Client: The target is a DUF4333 domain-containing protein from Microbacteriaceae: MVGRTGRLLAAGVTAVASAAALAGCTVSASAERTVSPPRFEASVADALEQEVGQRPEVDCGTDDVELVEGNTVHCDIGAEGDTTVYDSTVEVRDVDGSRYSVRVEVAEQPKTP

The starting antibody Fv, numbered sequentially along each chain, is: VH: EVQLLESGGGLVQPGGSLRLSCAASGFTFSMYAMSWVRQAPGKGLEWVSAISPDGGSTYYADSVKGRFTISRDNSKNTLYLQMNSLRAEDTAVYYCARGIGKHWTIPALWGRGTLVTVSS VL: QSVLTQPPSVSAAPGQKVTISCSGSSSNIGSSGVSWYQQLPGTAPKLLIYDNDLRESGIPDRFSGSKSGTSATLGITGLQTGDEADYYCGTLDSSLDEVVFGGGTKLTVL

Here is the predicted structure of the unmutated complex.
Amino acid sequence: MVGRTGRLLAAGVTAVASAAALAGCTVSASAERTVSPPRFEASVADALEQEVGQRPEVDCGTDDVELVEGNTVHCDIGAEGDTTVYDSTVEVRDVDGSRYSVRVEVAEQPKTP
Amino acid sequence: EVQLLESGGGLVQPGGSLRLSCAASGFTFSMYAMSWVRQAPGKGLEWVSAISPDGGSTYYADSVKGRFTISRDNSKNTLYLQMNSLRAEDTAVYYCARGIGKHWTIPALWGRGTLVTVSS
Amino acid sequence: QSVLTQPPSVSAAPGQKVTISCSGSSSNIGSSGVSWYQQLPGTAPKLLIYDNDLRESGIPDRFSGSKSGTSATLGITGLQTGDEADYYCGTLDSSLDEVVFGGGTKLTVL
């Protein structure tokens, strides 16, 4: 199923973040739990695959993602075998410890090559 | 289908040069970091080099630094490894690998490899 | 010598479980995600697990990974004769700024 209104909203995909909870220090006390980019990208890909039936290529950059309710990350979305790339806004939702879900909104227009 | 196909291997004398190529297809090449990993006959895996999606950052194992140059041409979907001043210990099958997106530290999809033999 | 240490070989019977260890240091396994690769005889390596325990698409759940401190473990349950292969761990070493691999473990299914 492809082509819902040009925006994909996927909620409810639960992913378990790898927690580096090695004895709380001042940094961990001031920082939320994070998830690695490859793991976050997999969550986004899972969510989109669930909505459209095919698994996209996802690139969310190189920075760890803070697991904070409402945090947003921009990710590039591509299709396997296709040179077209779309921007997306990915919102972290339903944070419960290392568990979270994502809400993905894909841009209606592709990025210019 | 997603494919990586290495070429350019062969027999070369010590001190010689070879240029390896890796033709990529079935995916958006410019979204991926790429790497070379080698395996000497009967031995384990040894990471050689990596390059960022846009080619702006390159990384090398100390054992090849100064002798090997990684590059890519995103308009041709091709990864390259220029190998100069070759030594017997460079003898190996050389694999082209695609990262997990921009993450050059995880060689994920591997080609079939091309054999480089450095021998007198 | 490999930066990461793996046992040279392990064996078990079909249907059983085996674990393969990978020992490193704070500059590699202790600070970076671990990947596991399967290399069937005469073939290229294939990614099984990355980021310690995240299974690559298409890999059956009888393959699992974990990490504790500076050590990582690949677990394989329900062993099949087709699992006979060399297995490698890999990760970033931050002191070298290189990807490093273990020396490989040959799994024999008896």
């Amino acid at each position: 199923m492809v082509g819902r209104t040009g925006r994909l909203l996927a909620a409810g995909v639960t992913a378990v973040a790898s927690a580096a909870a090695l004895a709380g220090c001042t940094v961990s006390a001031s920082a939320e739990r994070t998830v690695s980019p490859p793991r976050f990208e997999a969550s986004v890909a899972d969510a989109l695959e669930q909505e459209v039936g095919q698994r996209p290529e996802v690139d969310c950059g190189t920075d760890d993602v803070e697991l904070v309710e409402g945090n947003t990350v921009h990710c590039d979305i591509g299709a396997e075998g296709d040179t077209t790339v779309y921007d997306s806004t990915v919102e972290v939702r339903d944070v419960d410890g290392s568990r979270y879900s994502v809400r993905v909104e894909v841009a209606e227009q592709p990025k210019t090559p | 289908e997603v494919q990586l196909l290495e070429s350019g291997g062969g027999l070369v004398q010590p001190g010689g040069s070879l240029r390896l190529s890796c033709a990529a297809s079935g995916f958006t090449f410019s979204m991926y970091a790429m790497s070379w990993v080698r395996q000497a006959p009967g031995k384990g895996l040894e990471w050689v080099s990596a390059i960022s999606p846009d080619g702006g950052s390159t990384y090398y194992a100390d054992s090849v630094k100064g002798r090997f140059t990684i590059s890519r041409d995103n308009s041709k979907n091709t990864l390259y490894l220029q190998m100069n001043s070759l030594r017997a210990e460079d003898t190996a099958v050389y694999y082209c690998a695609r990262g997990i997106g921009k993450h050059w530290t995880i060689p994920a999809l591997w080609g079939r490899g091309t054999l480089v033999t450095v021998s007198s | 010598q490999s930066v990461l240490t793996q046992p040279p070989s392990v064996s078990a019977a079909p249907g059983q479980k085996v674990t393969i260890s990978c020992s490193g240091s704070s500059s590699n396994i202790g600070s970076s995600g671990v990947s596991w690769y399967q290399q069937l005889p005469g073939t290229a390596p294939k990614l099984l697990i990355y980021d310690n325990d995240l299974r690559e698409s298409g890999i059956p759940d009888r393959f699992s990974g974990s990490k504790s401190g500076t050590s990582a473990t690949l677990g394989i349950t329900g062993l099949q004769t087709g699992d006979e292969a060399d297995y490698y761990c890999g990760t970033l070493d931050s002191s070298l700024d290189e990807v490093v691999f273990g020396g490989g473990t040959k799994l024999t299914v008896l």

Consultant: None of these binders has been made or assayed; every structure and binding effect is a prediction.

Client: How does H:G26L/H:Y32E/L:D53T fare? H:Gly26 makes a backbone hydrogen bond with target Gly81, H:Tyr32 hydrogen-bonds to target Glu57, and L:Asp53 forms a salt bridge with target Arg39.

Consultant: It ranks lower than the parent, the best design so far, and has no reliable pose. Placing an acid beside Glu57 while removing one from Arg39 is probably unfavorable.

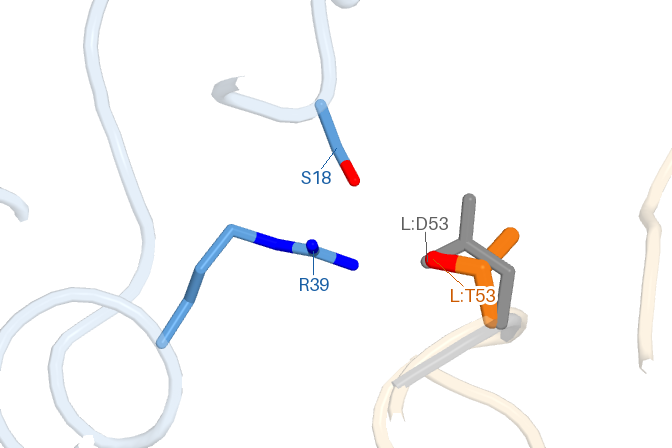
L:D53T near target Ser18 and Arg39, with old side chains gray, new ones orange and target residues blue. Only one of the repeated predictions is pictured each time, with dashes for its possible hydrogen bonds; the text follows the consensus of the predictions, so the two can differ.

Client: And H:G26P/H:F27N/H:I106L? Besides the glycine's bond, H:Phe27 grazes target Glu57 and Gly81, and H:Ile106 brushes target Pro38.

Consultant: Predicted binding is reduced, and the placement is uncertain. Proline restricts the backbone and asparagine removes an aromatic ring, so CDR-H1 may change shape.

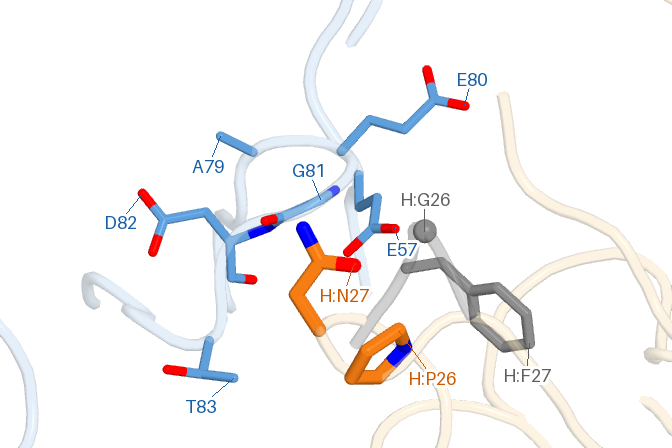
H:G26P/H:F27N beside target Glu57 and the Ala79–Thr83 loop.

Client: What about H:G26A/H:F27Y/L:Y50K? Those heavy-chain positions lie by target Gly81, while framework L:Tyr50 rests against target Pro38.

Consultant: This ranks worse, without a dependable pose. Lysine may pack poorly on proline and repel nearby target Arg39.

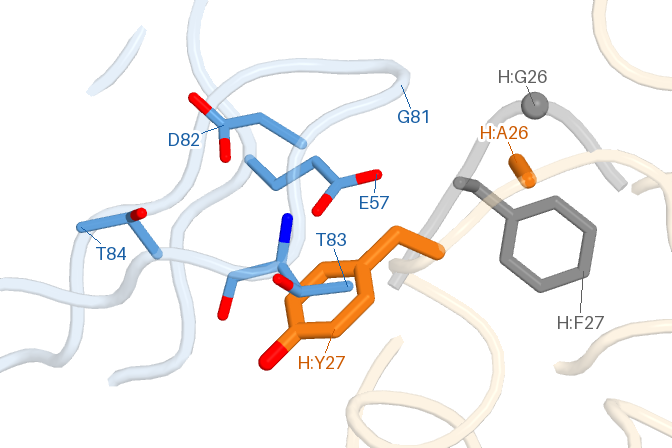
H:G26A/H:F27Y near target Glu57 and Gly81–Thr84.

Client: Suppose H:G26Q/H:F27I/L:D53E alters the same pair by target Gly81 and lengthens the acid facing target Arg39?

Consultant: It is expected to reduce affinity, and no clear pose emerges. The charge is preserved, so I suspect acid length or the CDR-H1 replacements. Glycine permits backbone angles that other residues resist.

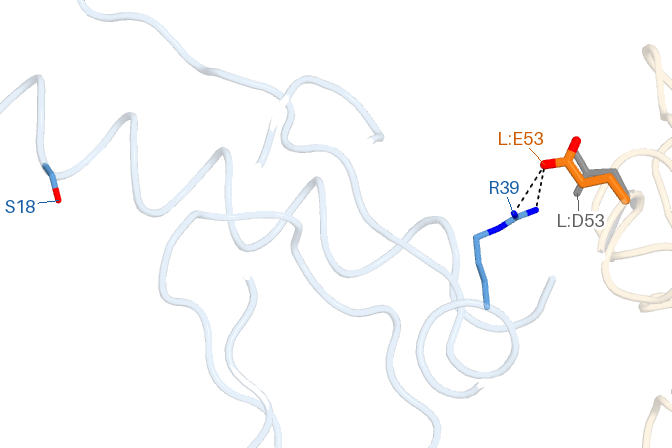
L:D53E with target Ser18 and Arg39.

Client: In CDR-H3, H:Gly101 has no stable contact and H:Ile106 skims target Pro38. H:His103 lies against target Pro37, Pro38 and Thr62 and hydrogen-bonds to Glu41. What does H:G101L/H:H103K/H:I106V do?

Consultant: The variant ranks lower and cannot be placed reliably, so the starting design remains the parent. Losing the histidine ring or the glycine's flexibility could be responsible.

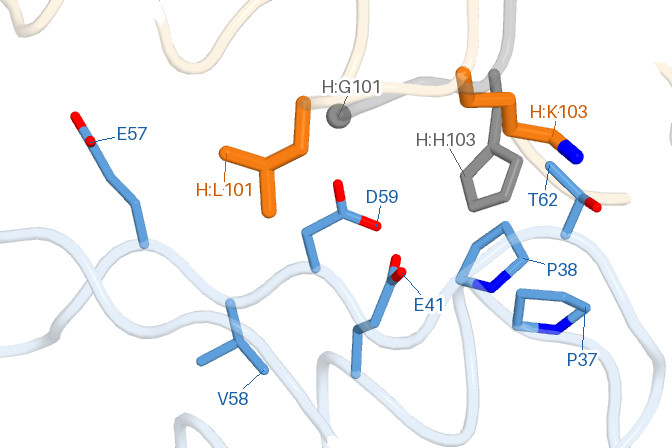
H:G101L/H:H103K near target Pro37, Pro38, Glu41, Asp59 and Thr62.

Client: How about H:T28V/H:M31R/L:E98A? H:Thr28 hydrogen-bonds to target Glu57 and the Asp82 backbone, H:Met31 lies on target Asp76 and Val85, and L:Glu98 has no lasting contact.

Consultant: Predicted binding is greatly improved, making this the parent. H:Arg31 forms a salt bridge with target Glu57 and hydrogen-bonds to the backbone of Ala79, Asp82 and Thr84. H:Val28 nestles against target Gly81, Asp82 and Thr83, while L:Ala98 stays uninvolved. Elsewhere, H:His103 gains packing on target Glu41 and L:Tyr50 leaves Pro38. Arginine plausibly suits this acidic patch with its exposed carbonyls, though the replacements share the credit.

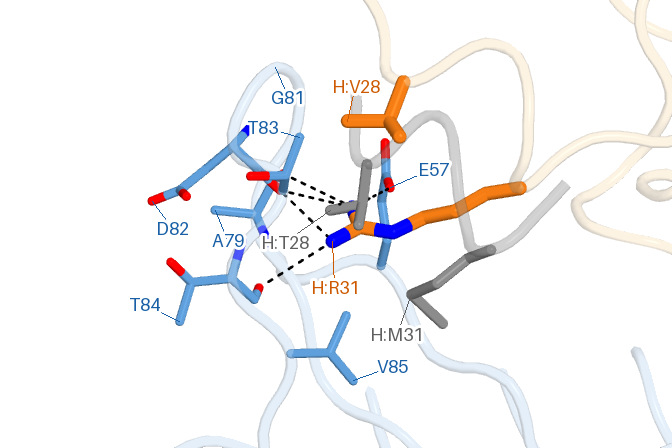
H:T28V/H:M31R with target Glu57, Ala79 and Gly81–Val85.

Client: What follows from H:F27M/H:G56S/L:N52D? H:Phe27 just reaches target Gly81; the others make no consistent contact.

Consultant: It ranks higher and becomes the parent. H:Met27 grazes target Glu80 and Gly81, L:Asp52 brushes target Ser18, and H:Ser56 has no steady partner. H:Val2 regains packing on target Glu80, while H:Tyr32 stops packing on Glu57. These small shifts do not clearly explain the gain.

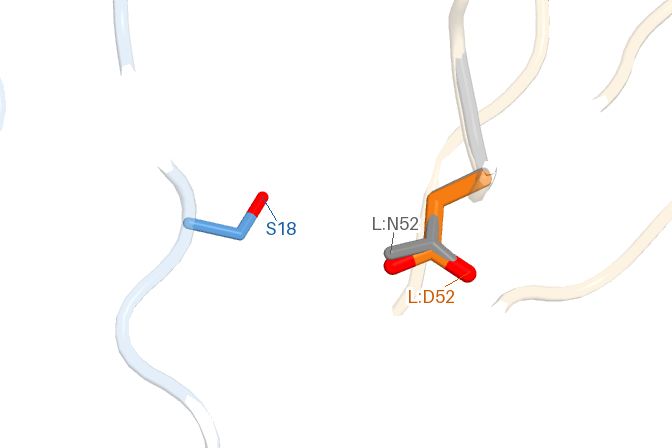
L:N52D beside target Ser18.

Client: Consider H:R31Y/L:D53V/L:L54Y. H:Arg31 holds target Glu57 and the neighboring loop backbone, while L:Asp53 pairs with target Arg39 and L:Leu54 leans on it.

Consultant: That ranks far worse, with no trustworthy pose. Neither tyrosine nor valine can keep the salt bridge it replaces, which probably weakens both ends of the interface.

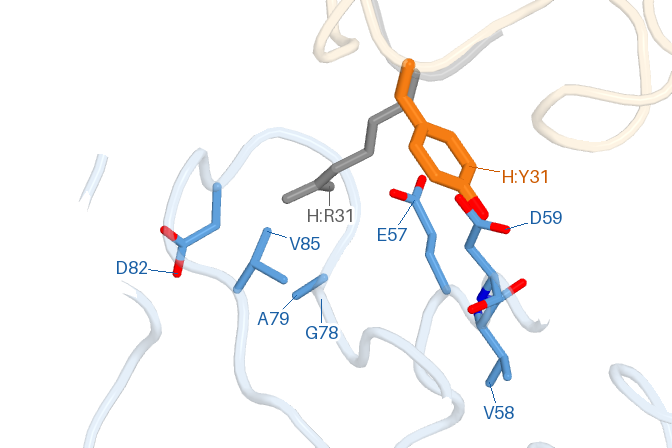
H:R31Y among target Glu57, Asp59, Ala79, Asp82 and Val85.

Client: And H:G26L/H:R31Q/L:L54V? H:Gly26 now only skims target Glu80 and Gly81, H:Arg31 pairs with Glu57, and L:Leu54 contacts Arg39.

Consultant: Predicted binding is sharply reduced and the pose is unresolved. Glutamine can donate hydrogen bonds but lacks arginine's charge and reach. The other replacements may also contribute.

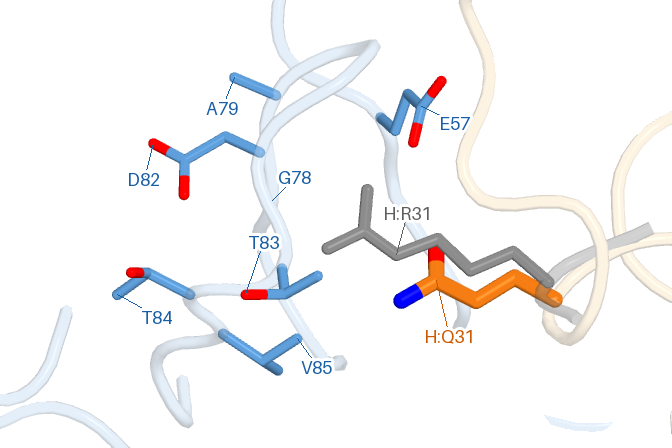
H:R31Q near target Glu57, Ala79 and Asp82–Val85.

Client: What happens with H:Y32H/H:A108S? H:Tyr32 hydrogen-bonds to target Glu57, and H:Ala108 has no regular partner.

Consultant: This is expected to enhance affinity and is carried forward. H:His32 keeps the Glu57 bond with a smaller ring, and H:Ser108 forms no stable contact. The contacts leave the gain unexplained.

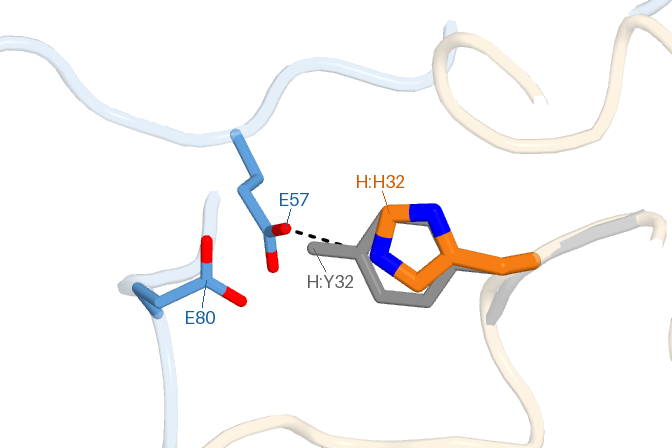
H:Y32H with target Glu57 and Glu80.

Client: How does H:R31M/H:H103R compare? H:Arg31 engages target Glu57 and the loop backbone; H:His103 touches target Pro38 and hydrogen-bonds to Glu41.

Consultant: It ranks much lower. H:Arg103 keeps the Pro38 contact, forms a salt bridge with target Glu41 and bonds to the Gly61 backbone, and the light chain gains packing on Pro38. But H:Met31 merely rests on target Glu57, Asp76 and Val85. H:Val28 shifts from target Gly81 and Asp82 toward Glu57, and H:Arg98 loses its salt bridge with Glu80. The new bonds apparently cannot offset the looser hold on that loop.

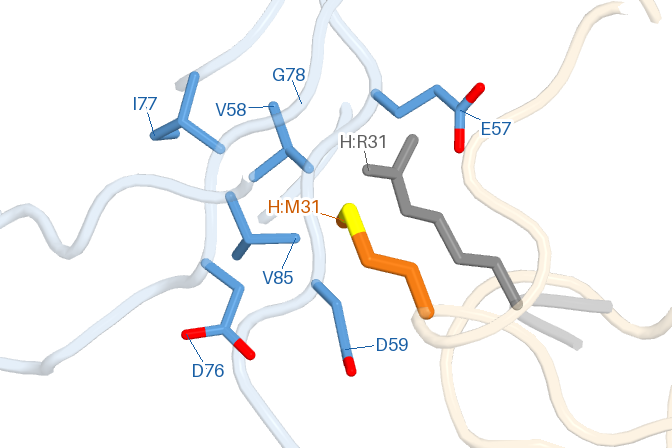
H:R31M near target Glu57, Asp76 and Val85.

Client: What of H:G26K/H:H103S/L:D53N? The old residues respectively graze target Glu80 and Gly81, contact Pro38 and Glu41, and pair with Arg39.

Consultant: Predicted binding is greatly reduced, with no credible placement. Serine is probably too small to cover Pro38 and reach Glu41, and asparagine lacks the charge for Arg39.

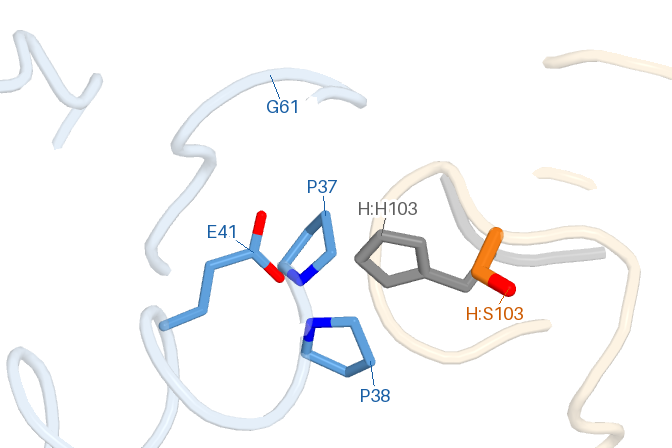
H:H103S near target Pro37, Pro38, Glu41 and Gly61.

Client: And H:G26T/L:D51P? H:Gly26 skirts target Glu80 and Gly81. L:Asp51 hydrogen-bonds to target Ser36 and holds Arg39 through a salt bridge and a backbone hydrogen bond.

Consultant: The variant ranks far lower, and its pose is uncertain. Proline cannot replace the carboxylate and may distort CDR-L2; losing the glycine could add to the cost.

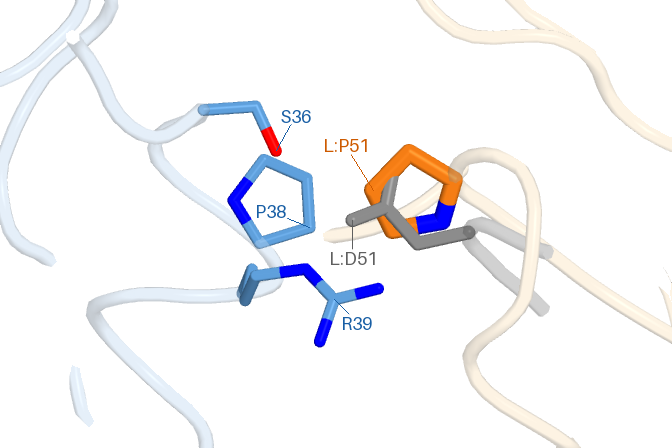
L:D51P with target Ser36, Pro38 and Arg39.

Client: What about H:V28T/H:K102L/L:D51N? H:Val28 lies along target Gly81–Thr83, and L:Asp51 grips Ser36 and Arg39. H:Lys102 forms salt bridges with target Glu41 and Asp59, rests on Thr62 and bonds to the Gly61 backbone.

Consultant: It is expected to reduce affinity greatly, and no convincing pose appears. Leucine offers the acidic cluster no countercharge, and asparagine likely holds Arg39 less firmly.

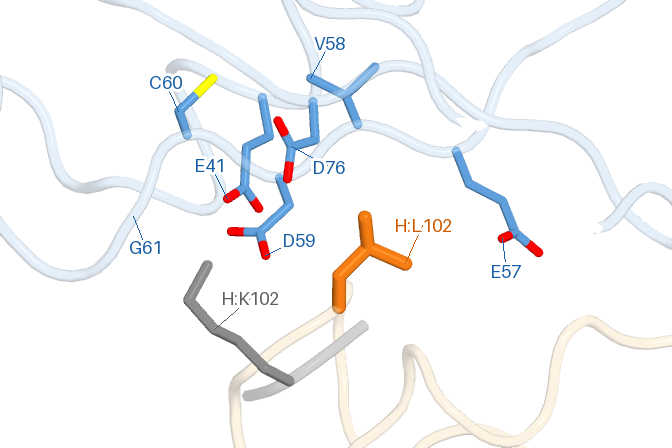
H:K102L near target Glu41, Asp59 and Gly61.

Client: Which design is best overall, and what does this target want?

Consultant: The best carries H:F27M/H:T28V/H:M31R/H:Y32H/H:G56S/H:A108S/L:N52D/L:E98A. It ranks far above the start, with a confidently predicted interface: VH: EVQLLESGGGLVQPGGSLRLSCAASGMVFSRHAMSWVRQAPGKGLEWVSAISPDGSSTYYADSVKGRFTISRDNSKNTLYLQMNSLRAEDTAVYYCARGIGKHWTIPSLWGRGTLVTVSS VL: QSVLTQPPSVSAAPGQKVTISCSGSSSNIGSSGVSWYQQLPGTAPKLLIYDDDLRESGIPDRFSGSKSGTSATLGITGLQTGDEADYYCGTLDSSLDAVVFGGGTKLTVL

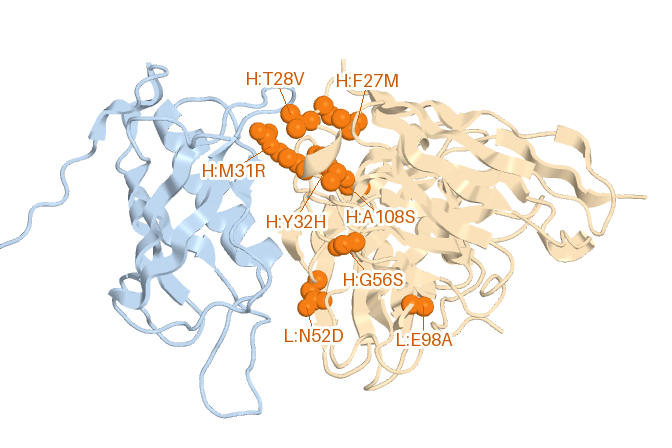
The final complex, with the target pale blue, the binder pale orange and side chains differing from the start as orange spheres.

The predictions favor matching charges. H:Arg31 meets target Glu57 and the nearby loop backbone, H:Arg98 meets Glu80, and H:Lys102 spans Glu41 and Asp59. Target Arg39 takes L:Asp51 and L:Asp53, with L:Leu54 alongside.

Around these, the models favor a compact nonpolar H:Val28 against target Gly81–Thr83, a hydrogen-bonding H:His32 at Glu57, and the H:His103 ring against Pro38 and Glu41.

They disfavor neutralizing the charged anchors, placing an acid beside target Glu57, or replacing H:Gly26 or H:His103. Every variant changed several residues, so each preference is an inference.